# A nanobody against an antibiotic biosynthesis monooxygenase

The surface covered by this nanobody combined nonpolar side chains from the target's strands, helices and loops with a more polar helical stretch bearing glutamate and glutamine. The target was an antibiotic biosynthesis monooxygenase from a Dehalococcoidia bacterium, possibly a single domain of it. Every complex described here was modeled, and every binding outcome was a prediction from those models.

Target sequence: MIVLIANLKVTEGKGNDVIEAFKEVVPKIRQDPGTVAYNILQAADDPDKITVYEKYENLEALQYHGQTEHFREFGRSTRDLFAGRAEITRYEEVV

Starting nanobody: QVQLQESGGGLVQAGDSLRLSCTTSGSTSSIDLTGWFRQAPGEEREFGASINRGGSTLYADSVKGRFTISRDNAKNTVYLQMNSLKAEDTAVYYCAAGTLERYTLFGFEYYWGQGTQVTVSS

This is the structural model for those sequences.
Amino acid sequence: MIVLIANLKVTEGKGNDVIEAFKEVVPKIRQDPGTVAYNILQAADDPDKITVYEKYENLEALQYHGQTEHFREFGRSTRDLFAGRAEITRYEEVV
Amino acid sequence: QVQLQESGGGLVQAGDSLRLSCTTSGSTSSIDLTGWFRQAPGEEREFGASINRGGSTLYADSVKGRFTISRDNAKNTVYLQMNSLKAEDTAVYYCAAGTLERYTLFGFEYYWGQGTQVTVSS
């Protein structure tokens, strides 16, 4: 299992736009082979503070996710919504 | 800090085979996967095949059953055996290396080779 948590660097005031873009793509991402979970979290007190929880069976599933047309289109359509690289940490699922 | 060099491209006829090689250098112990992408004129780079640190492979549907990726760790070299080539396989083929430390929200930030031209005439 590969578990990733991404803390996004959202352009100020664009948090809800990011959420709308994710709503379009997440159902497709969840159907990708080997994608176990893909969840978008928005902080209750800061609409620009967004975290993504991602879980994949293996490295192949993670690679597949990055190569899908729906995810590549998401990347092209959201380029201007981010102010920098997401902070991504890999986790071990202990329970 | 990872460098990649492709070789083995050329002009062949439909139905022919060709083998590409990709030699990696630099911080090669950090590489989690190595693969091949291709780019036809006017198109975006398209995933072709990859092999990960554990030896597991992934292929695009357009090349499954015709292309085989393999690795020789002693030579830091990844191979792409391309069989039953078609005119639509004509592209510049790029070797790519990914590390989990360079994984982004939008996928791997690959290290890239300079590319090698494969031209398949019908």
């Amino acid at each position: 299992m590969i578990v990733l948590i991404a803390n996004l660097k959202v352009t100020e005031g664009k948090g809800n736009d990011v959420i709308e873009a994710f709503k379009e793509v997440v159902p497709k991402i969840r159907q990708d082979p080997g994608t176990v979970a893909y969840n978008i979290l928005q902080a209750a007190d800061d609409p620009d503070k967004i975290t993504v929880y991602e879980k994949y069976e293996n490295l192949e599933a993670l690679q597949y996710h990055g190569q899908t047309e729906h995810f590549r289109e998401f990347g092209r359509s959201t380029r201007d919504l981010f102010a920098g690289r997401a902070e991504i940490t890999r986790y071990e699922e202990v329970v | 800090q990872v460098q990649l060099q492709e070789s083995g491209g050329g002009l062949v006829q439909a139905g022919d085979s060709l083998r590409l090689s990709c030699t990696t250098s630099g911080s090669t112990s950090s590489i989690d996967l190595t693969g091949w992408f291709r780019q036809a004129p006017g198109e975006e780079r398209e995933f072709g095949a990859s092999i990960n640190r554990g030896g597991s492979t992934l292929y695009a549907d357009s090349v499954k059953g015709r292309f085989t990726i393999s690795r020789d760790n002693a030579k830091n070299t990844v191979y792409l055996q391309m069989n039953s080539l078609k005119a639509e396989d004509t592209a510049v083929y790029y070797c790519a290396a990914g590390t989990l430390e360079r994984y982004t929200l939008f996928g791997f930030e690959y290290y890239w080779g300079q590319g090698t031209q494969v031209t398949v005439s019908s």

Residues were numbered sequentially along each chain, without an antibody numbering scheme. Each step made one mutation in the reference, meaning the best design so far, and was judged against it.

## CDR3 and CDR2 at the target surface

Step 1 made L105A in CDR3, and predicted affinity was far lower. The binder's Leu105 had rested against the target's Leu8, Phe22 and Phe82, whereas the alanine variant could not be placed reliably on the target. A methyl group was probably too small to fill the space among these nonpolar residues. The starting design remained the reference.

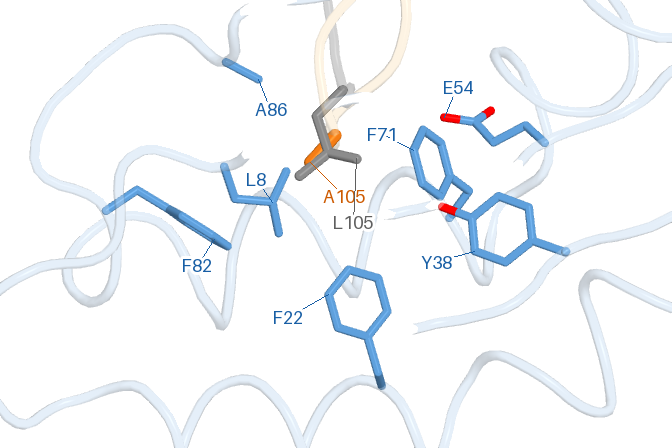
L105A near the target's Leu8, Phe22 and Phe82, with the old side chain in gray, the new one in orange and target residues in blue. Throughout, dashed lines are the polar contacts of just the one model drawn; a bond that most other predictions lack is treated as absent in the text.

Step 2, G54R in CDR2, left predicted affinity about the same. Gly54 had made no consistent contact with the target, and the arginine formed a salt bridge to the target's Glu60. An exposed ion pair may only repay the cost of shedding water and ordering a long side chain. The mutation was not kept.

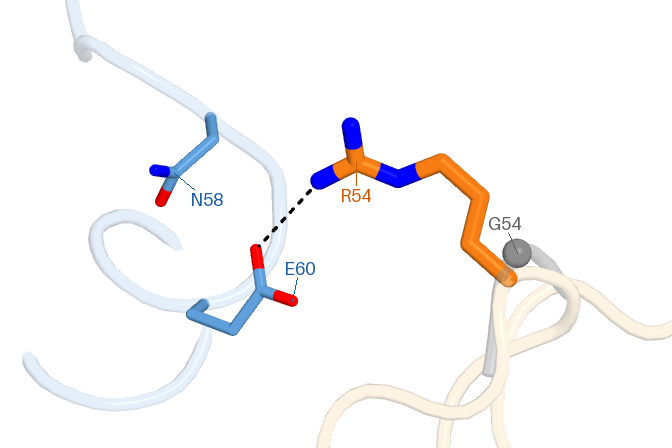
G54R beside the target's Asn58 and Glu60.

With L105F in step 3, the nanobody was expected to be a stronger binder. The phenylalanine kept the leucine's contacts with the target's Leu8 and Phe22, gave up Phe82, and reached Phe71 and the strand residues Ala6 and Val52. The binder's Phe106 also met Phe71. The ring seemed to fill this hydrophobic pocket more completely, outweighing losses elsewhere: the binder's Glu44, Arg45 and Asn52 parted from the target's Arg76, Arg72 and Leu59, respectively. This variant became the reference.

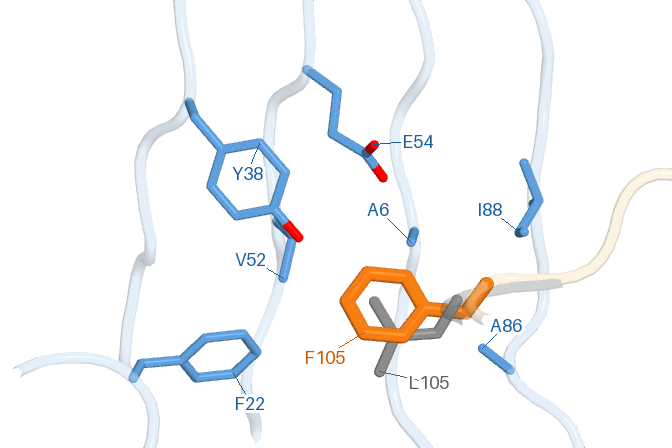
L105F among target residues including Ala6, Phe22 and Val52.

In step 4, E109D was neither favored nor disfavored by the calculation. Glutamate and aspartate at this CDR3 position both formed a salt bridge with Arg85 in a target loop. The flexible arginine could presumably accommodate an acid shorter by one methylene. Glu109 stayed.

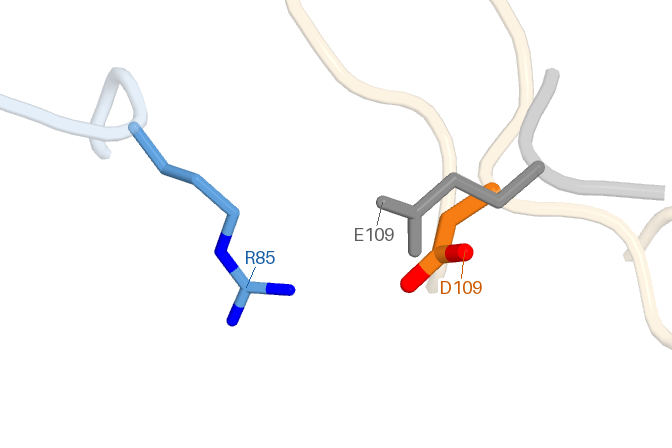
E109D next to the target's Arg85.

F106V, in step 5, was strongly disfavored by the calculation. The binder's Phe106 had lain against the target's helical Phe71, Phe74 and Gly75, as well as Phe82. With valine, no dependable binding position emerged. Glycine leaves room for a flat ring to approach a helix closely, and a short, branched side chain probably could not cover that area. Phe106 was retained.

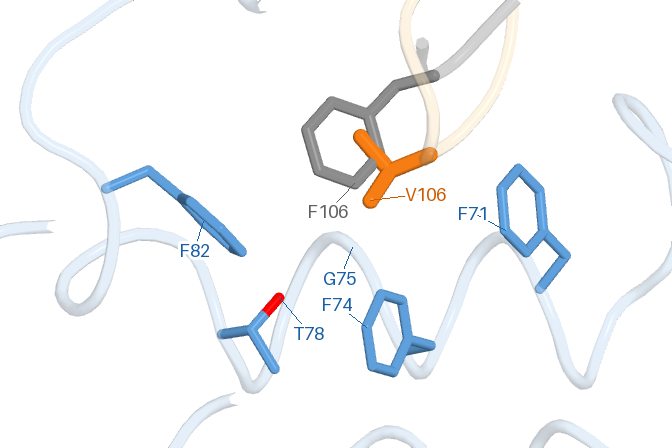
F106V with the target's Phe71, Phe74, Gly75, Thr78 and Phe82.

## Around Glu60 and Gln63

Step 6 introduced S56G in CDR2, and predicted affinity rose. Ser56 had leaned against the target's Glu60 and hydrogen-bonded to it, while glycine only grazed it. The target's Leu59 regained contact with the binder's Asn52 and lost contact with its Phe108. These changes did not clearly explain the gain, though glycine may have let the loop settle more comfortably. S56G was carried forward.

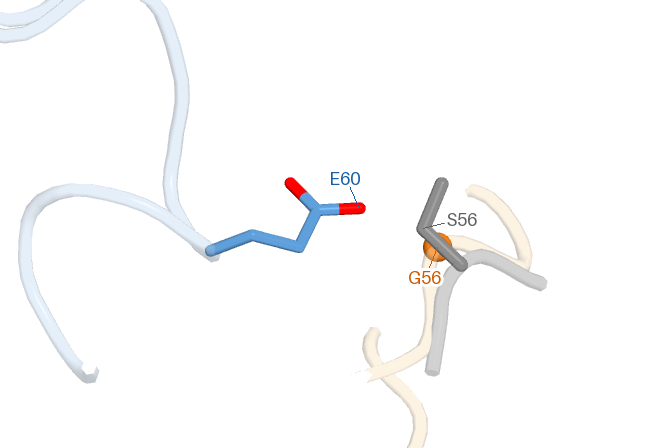
S56G beside the target's Glu60.

N52T in step 7 was also favored by the calculation. Like the asparagine, threonine touched the target's Leu59 and hydrogen-bonded to Glu60, but it additionally nestled against Glu60. A compact side chain offering both a hydroxyl and a methyl plausibly suited this junction of polar and nonpolar surface. The salt bridge from the binder's framework Glu44 to the target's Arg72 disappeared, evidently at a tolerable cost. The reference now carried L105F+S56G+N52T.

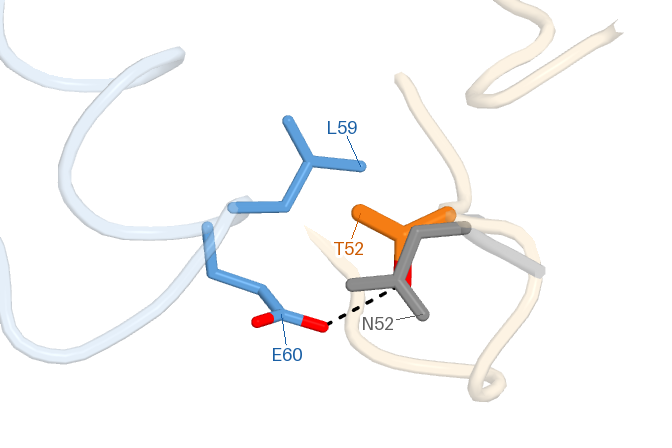
N52T with the target's Leu59 and Glu60.

Step 8 made Y110D in CDR3, and the variant was expected to be a much weaker binder. Tyr110 had hydrogen-bonded to the target's Gln63; with aspartate, the modeled complex was too uncertain to interpret. The short acid may have lacked the reach for that bond, or the missing ring may have supported the CDR3 loop. The tyrosine was kept.

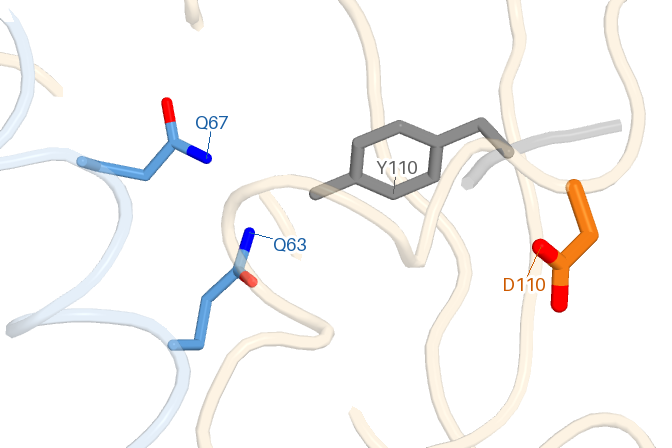
Y110D near the target's Gln63 and Gln67, with the variant laid onto the earlier design's pose.

## The phenylalanine-lined pocket

Predicted affinity was lower with F106I in step 9. Where the binder's Phe106 had covered the target's Phe71, Phe74, Gly75 and Phe82, isoleucine merely brushed Phe71. New contacts from the binder's Leu100 and Tyr103 to the target's Leu59 and Ile88, respectively, did not compensate. The penalty was milder than for valine, but both results suggested that this site needed a broad ring as well as hydrophobicity. The reference was unchanged.

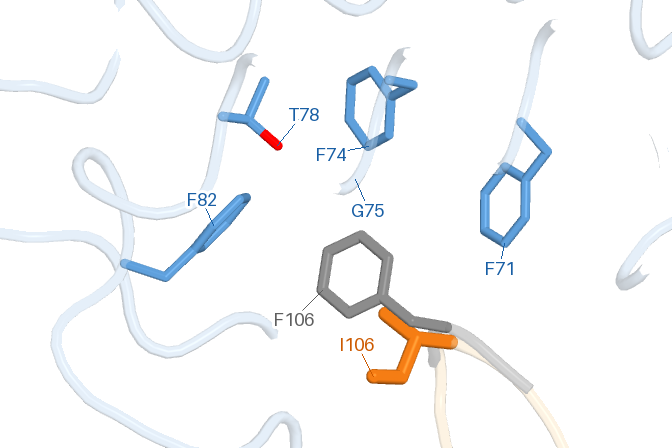
F106I with the target's Phe71, Phe74, Gly75, Thr78 and Phe82.

Step 10 tried F105W, for which predicted affinity was far lower. Tryptophan kept all of the phenylalanine's partners and added the target's Ala86, and the binder's Leu100 touched the target's Leu59. However, the neighboring Phe106 lost the target's Phe82. The contacts alone did not account for so large a drop; the indole may have crowded the pocket or buried its NH without a partner. Phe105 stayed.

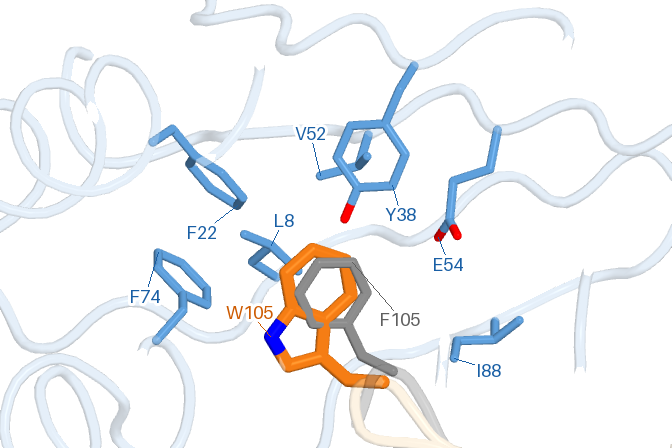
F105W among target residues including Leu8, Phe22 and Val52.

## CDR2 beside Asn58, Leu59 and Glu60

Step 11 made G54R on the current reference, and the result was expected to be a stronger binder. In place of a glycine with no steady contact, arginine formed the salt bridge to the target's Glu60 and this time also lay along Asn58 and Glu60. The binder's Ser50 gained a hydrogen bond to the target's Gln63.

The same mutation had been neutral in step 2, before L105F+S56G+N52T. The nearby changes at 52 and 56 may have let the arginine sit closer to the surface, although this comparison could not single out either. G54R joined the reference.

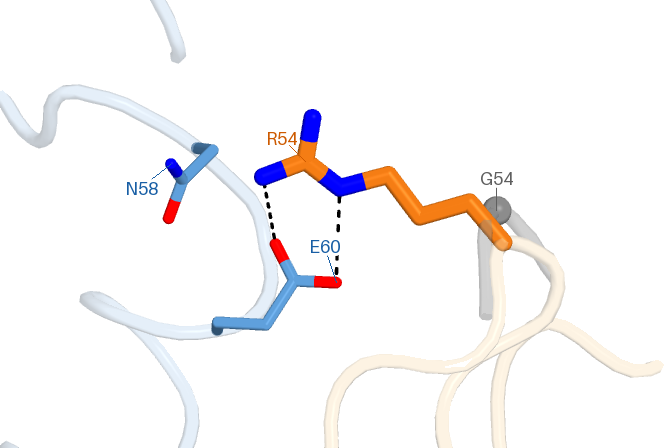
G54R with the target's Asn58 and Glu60.

The reversion T52N in step 12 was heavily disfavored by the calculation. Asparagine kept the Leu59 contact and the hydrogen bond to the target's Glu60, but lost threonine's close fit against Glu60. The binder's Arg54 no longer lay along Asn58 and Glu60, and its Leu58 left the target's Gln67. Framework contacts gained by Phe37, Glu44 and Phe47 did not make up for this. Thr52, which apparently helped to seat Arg54, was retained.

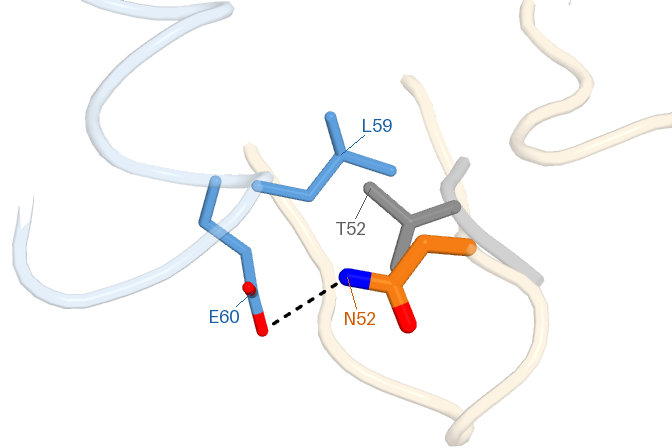
T52N with the target's Leu59 and Glu60.

## Contacts at both sides of the site

Step 13 reverted CDR3 with F105L, and predicted affinity fell steeply. Leucine touched only the target's Leu8 and Phe82, leaving Ala6, Phe22, Val52 and Phe71, and the binder's Phe106 lost Phe71 as well. A new hydrogen bond from the binder's Tyr110 to the target's Gln67 did not offset this. The ring thus still seemed necessary to fill the pocket after CDR2 had changed, and it was kept.

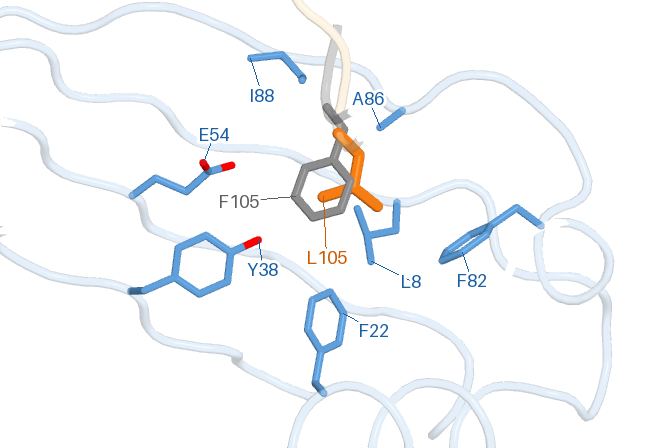
F105L among target residues including Leu8, Phe22 and Phe82.

G56R in step 14 gave what was expected to be a far weaker binder. Unlike the glycine, Arg56 pressed against the target's Glu60 and formed a salt bridge with it, and the binder's Phe37 touched the target's Gln67. But the binder's Thr52 lost its hydrogen bond to Glu60, and Arg54 lifted away from Asn58 and Glu60 while keeping its salt bridge. The added arginine probably competed with better-placed neighbors for the same acid. Gly56 remained.

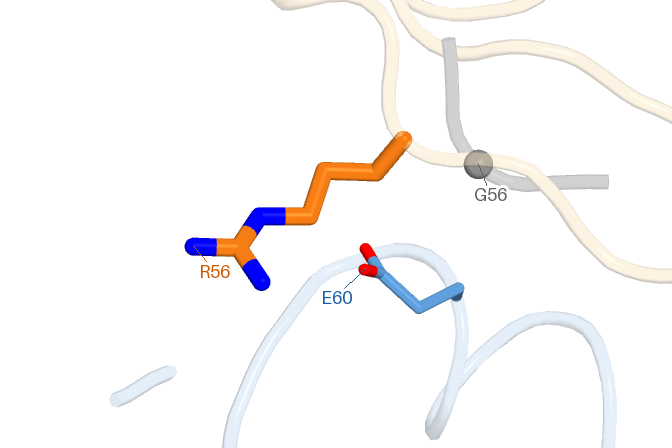
G56R beside the target's Glu60.

The calculation strongly disfavored T52K in step 15. Lysine kept contact with the target's Leu59 and Glu60 and replaced threonine's hydrogen bond with a salt bridge. The binder's Arg54, however, lost both its own salt bridge and its fit along Asn58 and Glu60. Elsewhere, the binder's Glu44 paired with the target's Arg72, and its Phe47 and Phe108 met Gln63. The long cation appeared to displace Arg54, so that one ion pair at Glu60 merely replaced another. Thr52 stayed.

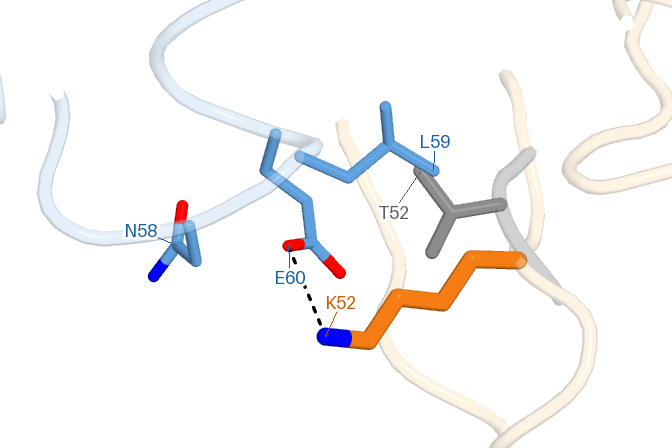
T52K with the target's Asn58, Leu59 and Glu60.

Step 16, T104S in CDR3, lowered predicted affinity. Both threonine and serine made only glancing contact with the target's Arg85 and Ile88, so the contacts did not explain the loss. Threonine's branching may have steadied the backbone next to Phe105. The mutation was not kept.

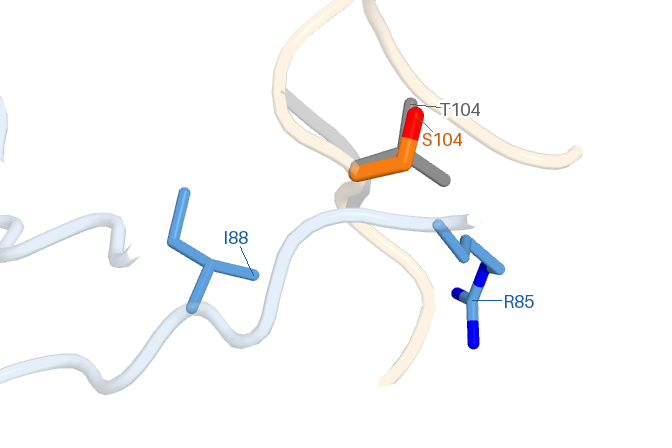
T104S near the target's Arg85 and Ile88.

With F105I in step 17, predicted affinity was much lower. Isoleucine, like leucine in step 13, reached only the target's Leu8 and Phe82, giving up Ala6, Phe22, Val52 and Phe71. The binder's Phe106 lost Phe71, and its Arg54 no longer lay along Asn58 and Glu60. New contacts from the binder's Asp32 to Leu59 and Tyr110 to Gln67 were not enough. An aliphatic side chain again seemed to underfill the pocket, and the reference stood.

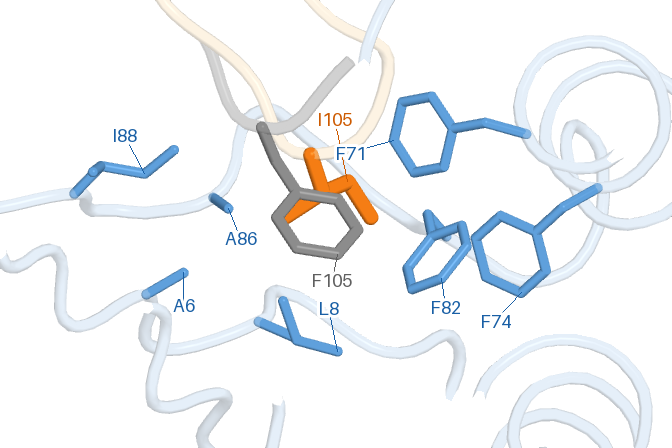
F105I among target residues including Ala6, Leu8 and Phe82.

## The interface as a whole

The best design was the reference from step 11, carrying N52T+G54R+S56G+L105F. Its predicted affinity was far higher than that of the start, and its interface was modeled with confidence.

Final nanobody: QVQLQESGGGLVQAGDSLRLSCTTSGSTSSIDLTGWFRQAPGEEREFGASITRRGGTLYADSVKGRFTISRDNAKNTVYLQMNSLKAEDTAVYYCAAGTLERYTFFGFEYYWGQGTQVTVSS

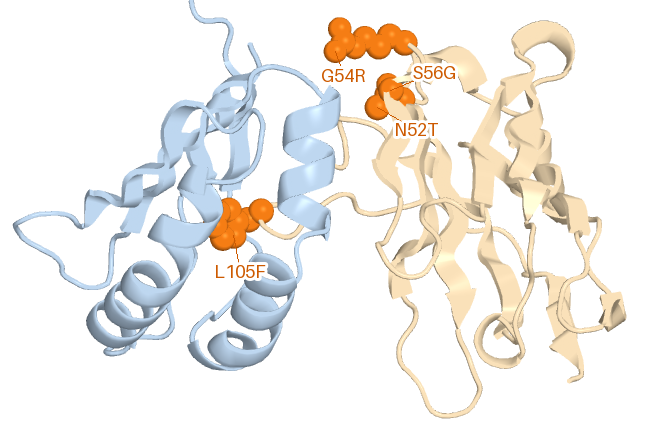
The whole final complex, with the target in pale blue, the binder in pale orange and side chains that differ from the start as orange spheres.

The predictions favored adjacent phenylalanines in CDR3. Phe105 filled the pocket formed by the target's Ala6, Leu8, Phe22, Val52 and Phe71, where alanine, leucine and isoleucine appeared too small and tryptophan too large. Phe106 covered the target's Phe71, Phe74, Gly75 and Phe82, and branched aliphatic residues were poor substitutes. Nearby, the calculation preferred threonine to serine at 104 and tyrosine to aspartate at 110, facing Gln63. Either acid at 109 served for the salt bridge to Arg85.

At the target's Glu60, the predictions favored a compact hydrogen-bonding threonine at binder position 52, glycine at 56 and, in that setting, arginine at 54. They argued against asparagine at 52 and against further positive charges at 52 or 56, whose new salt bridges came at the expense of their neighbors' contacts.